Designing a nanobody against ribosomal protein bL21

The target is bL21, a protein of the large ribosomal subunit, from an unclassified Candidatus Omnitrophota bacterium; the sequence may cover just one domain. The site is a group of strands and adjoining loops, offering nonpolar side chains and exposed backbone. The binder is a 126-residue nanobody. Every structure and outcome here is computed, and none has been checked by experiment.

Target: MSGYAIVEAGGRQWRVEPGTQLRVNRLDAAVGSRHVIDRVLLAGDGTTVQVGQPYLPGAKVLCEVLEQTKGPKVITYKFRRRENYRKTVGHRQQLTKLLVKDIQI

Starting nanobody: QVQLQESGGGLVMTGGSLRLSCAVSGRIDSDLFVAWFRQAPGKEREFVSGMLWSGPPTYSADSVKDRFTISRDKTKNTVYLQMNSLKPEDTAVYYCAAVRRVNNRVNLPESGFDYWGQGTQVTVSS

The predicted pose of the binder on its target:
Amino acid sequence: MSGYAIVEAGGRQWRVEPGTQLRVNRLDAAVGSRHVIDRVLLAGDGTTVQVGQPYLPGAKVLCEVLEQTKGPKVITYKFRRRENYRKTVGHRQQLTKLLVKDIQI
Amino acid sequence: QVQLQESGGGLVMTGGSLRLSCAVSGRIDSDLFVAWFRQAPGKEREFVSGMLWSGPPTYSADSVKDRFTISRDKTKNTVYLQMNSLKPEDTAVYYCAAVRRVNNRVNLPESGFDYWGQGTQVTVSS
Repeated sequence: MSGYAIVEAGGRQWRVEPGTQLRVNRLDAAVGSRHVIDRVLLAGDGTTVQVGQPYLPGAKVLCEVLEQTKGPKVITYKFRRRENYRKTVGHRQQLTKLLVKDIQI
Repeated sequence: QVQLQESGGGLVMTGGSLRLSCAVSGRIDSDLFVAWFRQAPGKEREFVSGMLWSGPPTYSADSVKDRFTISRDKTKNTVYLQMNSLKPEDTAVYYCAAVRRVNNRVNLPESGFDYWGQGTQVTVSS
């Protein structure tokens, strides 16, 4: 039976099921290690749904750390017409990719 | 008790949009779960989307999850169903329903809901 959950991770909400991959702000965790998301707002299996206030007590989403990566380069372009000024400022957010393995209610 | 009244149904072309409204009155509290169901001709009434009155998150059937959005406006005591990218398969009578959550749980089959509106017809033409 397939089901999904809505979780809060990295300051946003995610719809997850086993196999979902998430990119969250860098976690201090080794690739291949286990990570648990315990801020579960809702979980449903098509015949019932559990909805927390705001979180379901004891609910967990089990993840595996897949990668420690960086997001797309964000470039800020500054230009001053009279000074012929051009500057590019680059930034890349450090991210952790998680694989959802299981949803435990 | 809780009373529900739907409005906003009608005829719309494939690919179009429609917003349904459900006016909610009576005893409204944070445990009230309000949902939309639909019943196509010759089919069982099926769950579409639902949410607690207290606010997000929402839960939607897979068939509509990317196209339909449930929301509510506490100041107007109204629940909405925004239906986008409509298909002929979406043609049905749409019902607003409600039940109080018990132990954080709601049973999604129609038998799990205590309060029902009268229904509003949505017809999606080719």

Numbering runs sequentially along each chain, without an antibody scheme. Initially, the binder's CDR2 rests on target Y4, I6, L41 and L42, while CDR3 pairs with the backbone of target T47, V49 and V51. Each round changes the parent, meaning the best binder so far.

Round 1. What does D31I do in CDR1? Prediction: it binds much more weakly. Binder D31 only grazes target Q53, yet with isoleucine no reliable complex emerges. So slight a contact does not explain the loss; perhaps the aspartate helps shape its own loop.

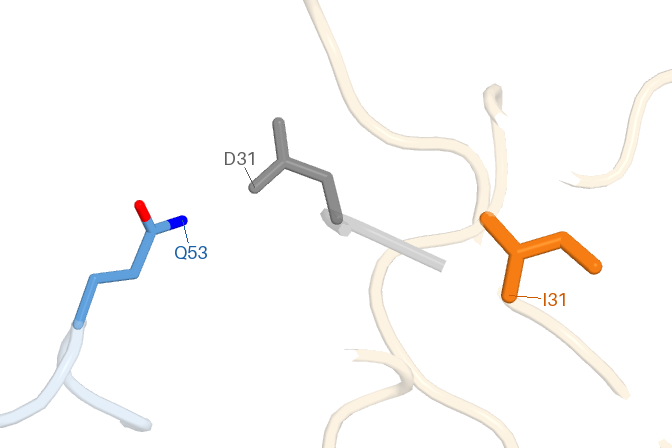
D31I laid onto the parent's pose near target Q53, with the old side chain gray, the new one orange and target residues blue. Here and below, any dashes link polar atoms that lie close in one sampled model; some don't hold up in repeat predictions, and the text doesn't count them.

Round 2. How does P57Y+R105K fare? Prediction: binding is improved. In CDR2, proline lies against target I6, L41 and L42; tyrosine keeps the first two and reaches Q13. In CDR3, lysine retains arginine's contact with target Q50 and adds T48. Either added contact could contribute, and both changes enter the parent.

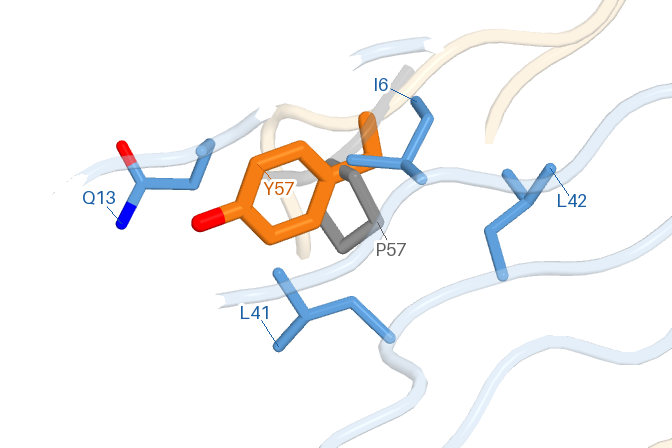
P57Y with target I6, Q13, L41 and L42.

Round 3. What follows from L52W+Y57A+Y59T, all in CDR2? Prediction: a large loss, with no dependable binding arrangement. In the parent, binder L52 touches target V51, and Y57 covers target I6, Q13 and L41. Binder Y59 packs against target Y4, L42, G44 and V49 and hydrogen-bonds to the G46 backbone. Removing two rings while enlarging a neighbor may spoil the fit, but no single change can be blamed.

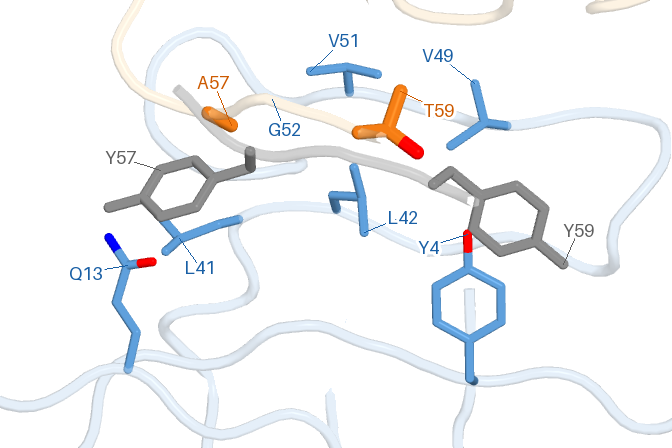
Y59T and Y57A with target Y4, Q13, L41, L42, V49, V51 and G52.

Round 4. What about Y57A+R101Q+K105R? Prediction: binding is essentially unchanged, so the parent stays. Alanine touches target I6 and L42 in place of I6, Q13 and L41. Glutamine in CDR3 preserves arginine's hydrogen bond to the target V51 backbone but leaves Q53, and R105 gives up target T48. Binder S30 and D31 gain hydrogen bonds to target Q53, and binder F33 reaches target V51, possibly compensating.

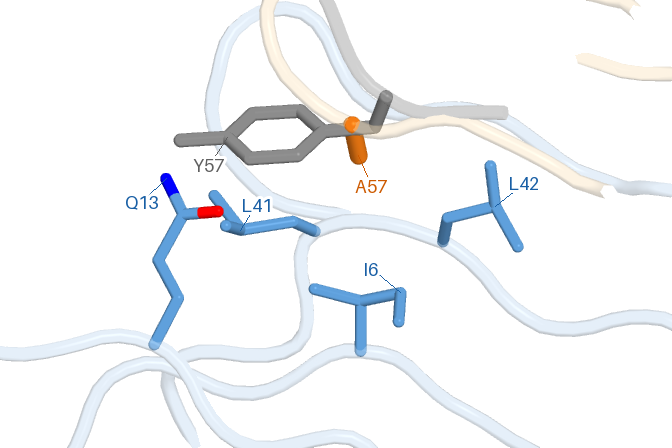
Y57A with target I6, Q13, L41 and L42.

Round 5. What is the effect of F33V+N107D? Prediction: the pair is strongly deleterious, and the model finds no convincing pose. In the parent, F33 of CDR1 rests on target V49, while N107 of CDR3 just brushes target T47 and T48. Valine may be too short to reach, or the new negative charge may be unwelcome.

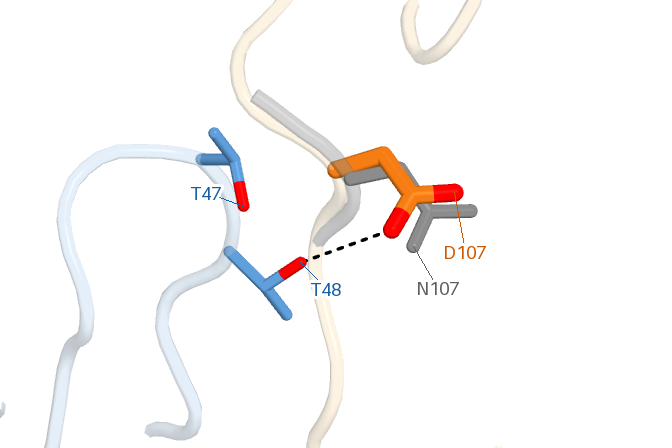
N107D with target T47 and T48.

Round 6. How does F33L+V106T+L108F compare? Prediction: it binds far worse, with no trustworthy placement. Besides shrinking binder F33, this alters two CDR3 residues that pair backbone to backbone with the target: V106 with V49, and L108 with T47. The leucine also packs along target T47 through V49. Backbone bonds need no particular side chain, but new shapes may disturb their alignment.

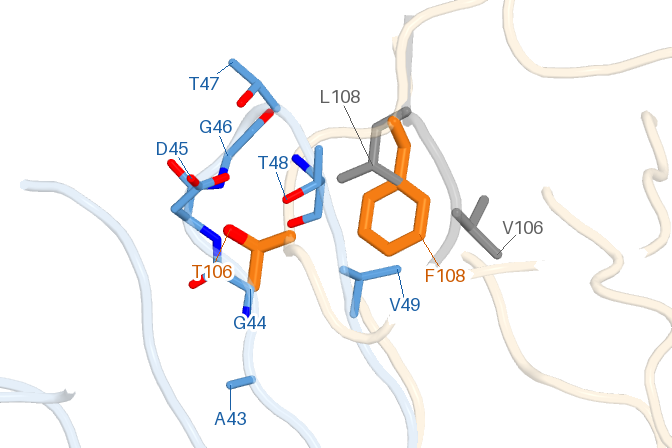
L108F and V106T laid onto the parent's pose beside target residues A43 through V49.

Round 7. What does G55S do in CDR2? Prediction: it binds more tightly and joins the parent. Glycine has no consistent target contact, and serine only skims target V51. That hardly accounts for the gain, though replacing a flexible glycine may steady the loop.

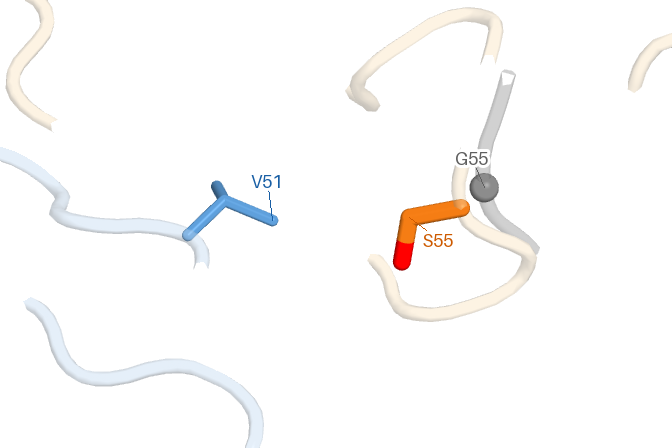
G55S with target V51.

Round 8. What comes of N107S? Prediction: the change is neutral and is not kept. Serine, like asparagine, makes only glancing contact with target T47 and T48, suggesting that the amide adds little to the interface.

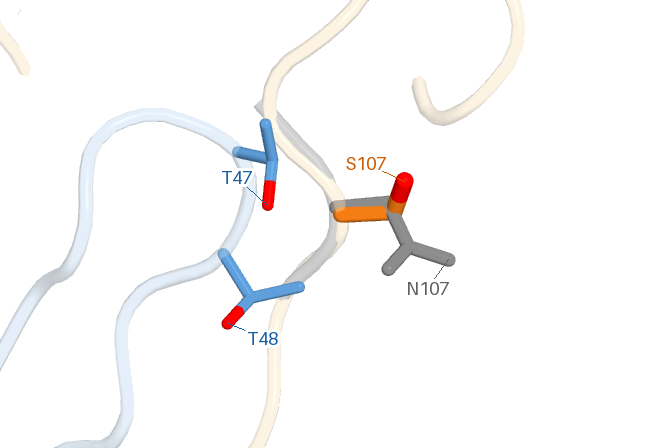
N107S with target T47 and T48.

Round 9. How does R101F perform? Prediction: binding is sharply reduced. Phenylalanine packs against target V51 and Q53 but cannot make arginine's hydrogen bond to the V51 backbone. Binder Y57 gains a hydrogen bond to target Q13, while binder F33, K65 and N104 lose contact with target V49, E17 and L56, respectively. These scattered effects suggest that the rigid ring shifts the interface.

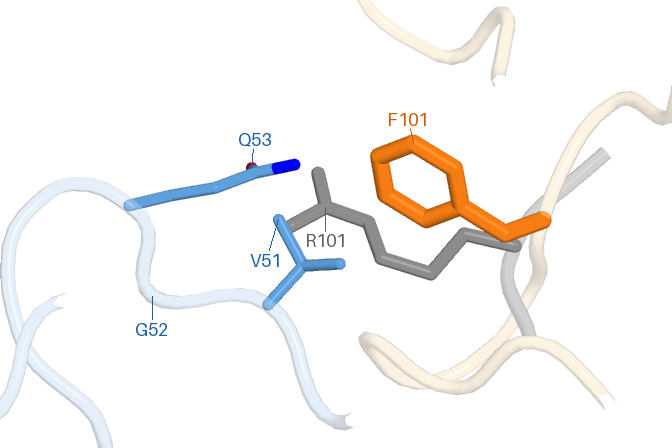
R101F with target V51, G52 and Q53.

Round 10. What happens with Y57D+Y59E+L108F? Prediction: it binds much worse, and no clear pose is found. The parent's two tyrosines cover a largely nonpolar target surface that includes I6, L41, L42 and V49, where burying carboxylates would probably be costly. Replacing binder L108, which lies along target T47 through V49, may also contribute.

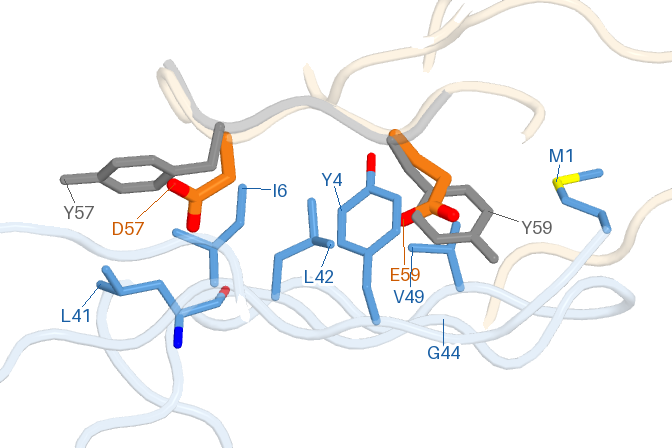
Y59E and Y57D laid onto the parent's pose near target M1, Y4, I6, L41, L42, G44 and V49.

Round 11. Where does Y57L+R101M land? Prediction: binding stays about level, and the parent stands. Leucine keeps the contacts with target I6, L41 and L42, losing only Q13. Methionine packs on target V51, without arginine's hydrogen bond or Q53 contact. Binder N104 trades target L56 for a hydrogen bond to Q53. The hydrogen bond from position 101 thus seems dispensable, which points to shape as phenylalanine's problem in round 9.

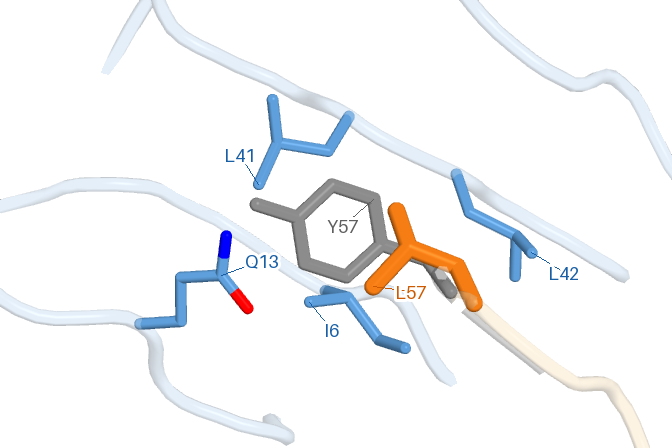
Y57L with target I6, Q13, L41 and L42.

Round 12. What does S30A+S55R+R101H bring? Prediction: a substantial loss. Binder position 30 has no lasting target contact either way. R55 gains a hydrogen bond to the target G52 backbone, but H101 scarcely reaches target V51 and Q53. Despite new hydrogen bonds elsewhere, binder F33, Y59 and N104 come away from target V49, L42 and L56, respectively. This echoes the earlier ring at 101, although histidine's effect is not isolated.

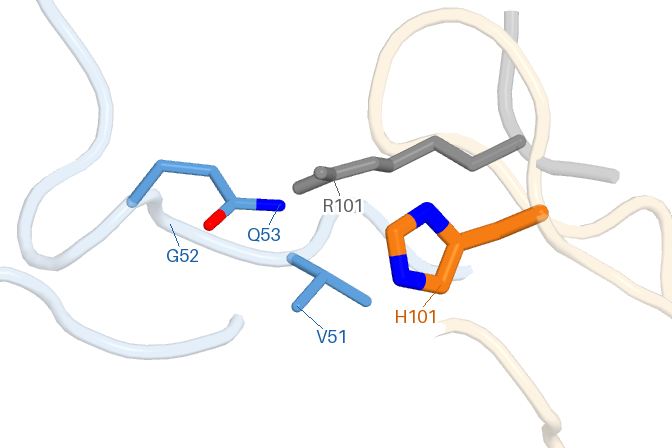
R101H with target V51, G52 and Q53.

Round 13. How does S54G+Y59W turn out in CDR2? Prediction: it binds far more weakly. Glycine drops serine's faint contact with target Q53. Tryptophan still covers target Y4, L42, G44 and V49 and exchanges M1 for G3, but tyrosine's hydrogen bond to the G46 backbone disappears. That missing bond, the bulkier ring or a looser loop could each be responsible.

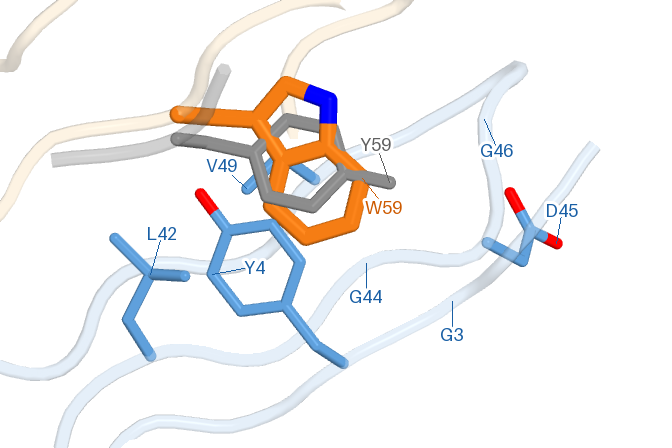
Y59W with target G3, Y4, L42, G44, D45, G46 and V49.

Round 14. What does Y59N do alone? Prediction: it is severely deleterious, leaving no credible pose. Asparagine can form hydrogen bonds, but probably lacks the reach and flat surface with which tyrosine spans target Y4, L42, G44 and V49. This single change shows how much the modelled interface depends on position 59.

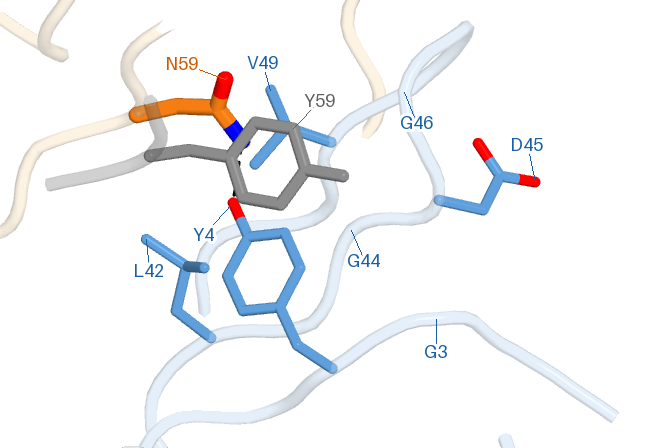
Y59N with target G3, Y4, L42, G44, D45, G46 and V49.

Round 15. What results from Y59P+N104Y? Prediction: binding is greatly reduced. Of tyrosine's target contacts, proline keeps only V49. Neighboring binder residues T58 and S60 lose their backbone hydrogen bonds to target Y4, and binder Y57 leaves target L42. In CDR3, Y104 retains asparagine's backbone pairing with target V51 and its L56 contact, and adds target P57. The lost contacts cluster around the proline, making it the likelier cause.

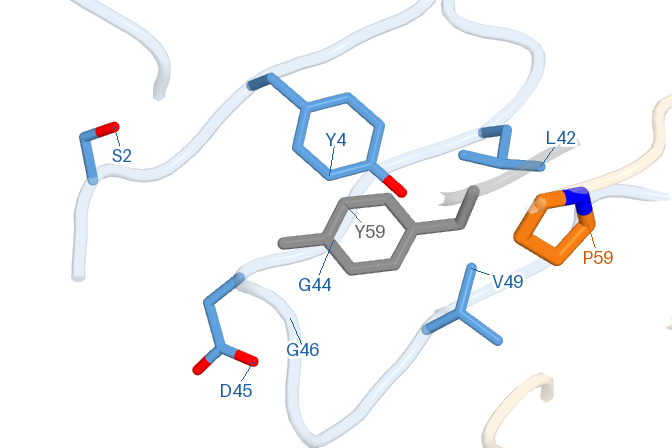
Y59P with target S2, Y4, L42, G44, D45, G46 and V49.

Round 16. How does Y59H+R101Q+N104Y fare? Prediction: it binds better, and all three changes are kept. Histidine gives up target L42 and the G46 bond, but packs on M1, Y4, G44, D45 and V49 and hydrogen-bonds to Y4 and the D45 backbone. Q101 keeps the bond to the target V51 backbone and leaves Q53, which binder L52 now touches. Y104 again extends to target P57. The binder's T58 and S60 bonds to target Y4 and its K65 salt bridge to target E17 are lost, so they appear optional. Credit cannot be divided among the changes.

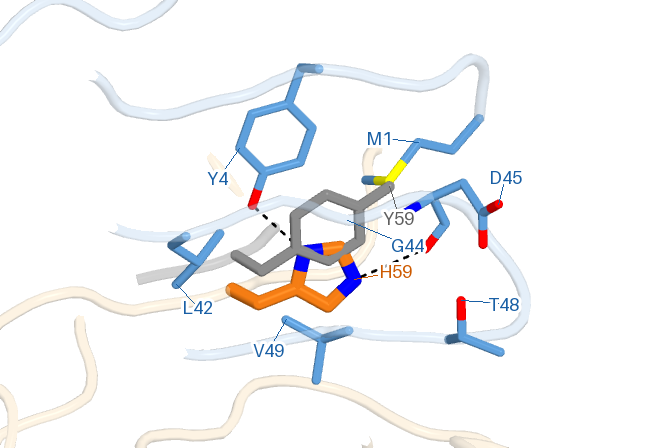
Y59H with target M1, Y4, L42, G44, D45, T48 and V49.

The best design overall comes from round 16 and carries G55S+P57Y+Y59H+R101Q+N104Y+R105K. It has a confidently modelled interface and is predicted to bind far better than the starting nanobody.

Final nanobody: QVQLQESGGGLVMTGGSLRLSCAVSGRIDSDLFVAWFRQAPGKEREFVSGMLWSSPYTHSADSVKDRFTISRDKTKNTVYLQMNSLKPEDTAVYYCAAVRQVNYKVNLPESGFDYWGQGTQVTVSS

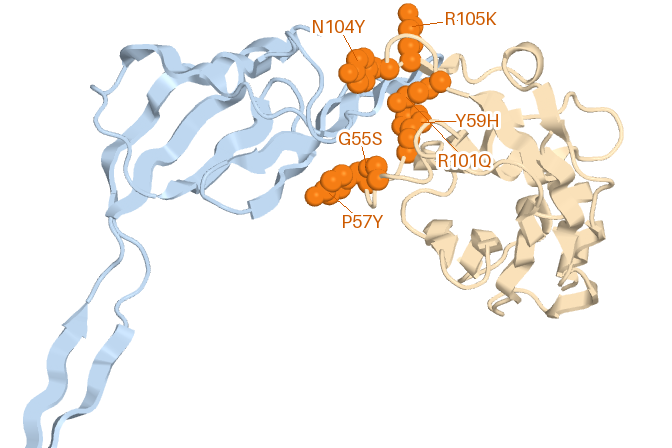
The whole final complex, with the target pale blue, the binder pale orange and side chains that differ from the start as orange spheres.

What does this target want? In CDR2, the predictions favor a single aromatic ring with a polar group at binder position 59: tyrosine or histidine, packing against target Y4 and V49 and hydrogen-bonding to the backbone at D45 or G46. Position 57, over target I6, L41 and L42, is more forgiving, with tyrosine retained and leucine or alanine tolerated in combinations. Serine is preferred to glycine at 55.

In CDR3, the predictions favor backbone pairing from binder 104, 106 and 108 to target V51, V49 and T47. The best design has tyrosine, valine and leucine there, with K105 against target T48 and Q50. Position 101 appears to suit a flexible side chain such as glutamine, arginine or methionine.

The predictions argue against D31I, Y59N and R101F individually. With less certainty, because they occur only alongside other changes, they also discourage shrinking F33, enlarging L52 or L108, histidine at 101, acids at 57 or 59, and threonine, proline or tryptophan at 59.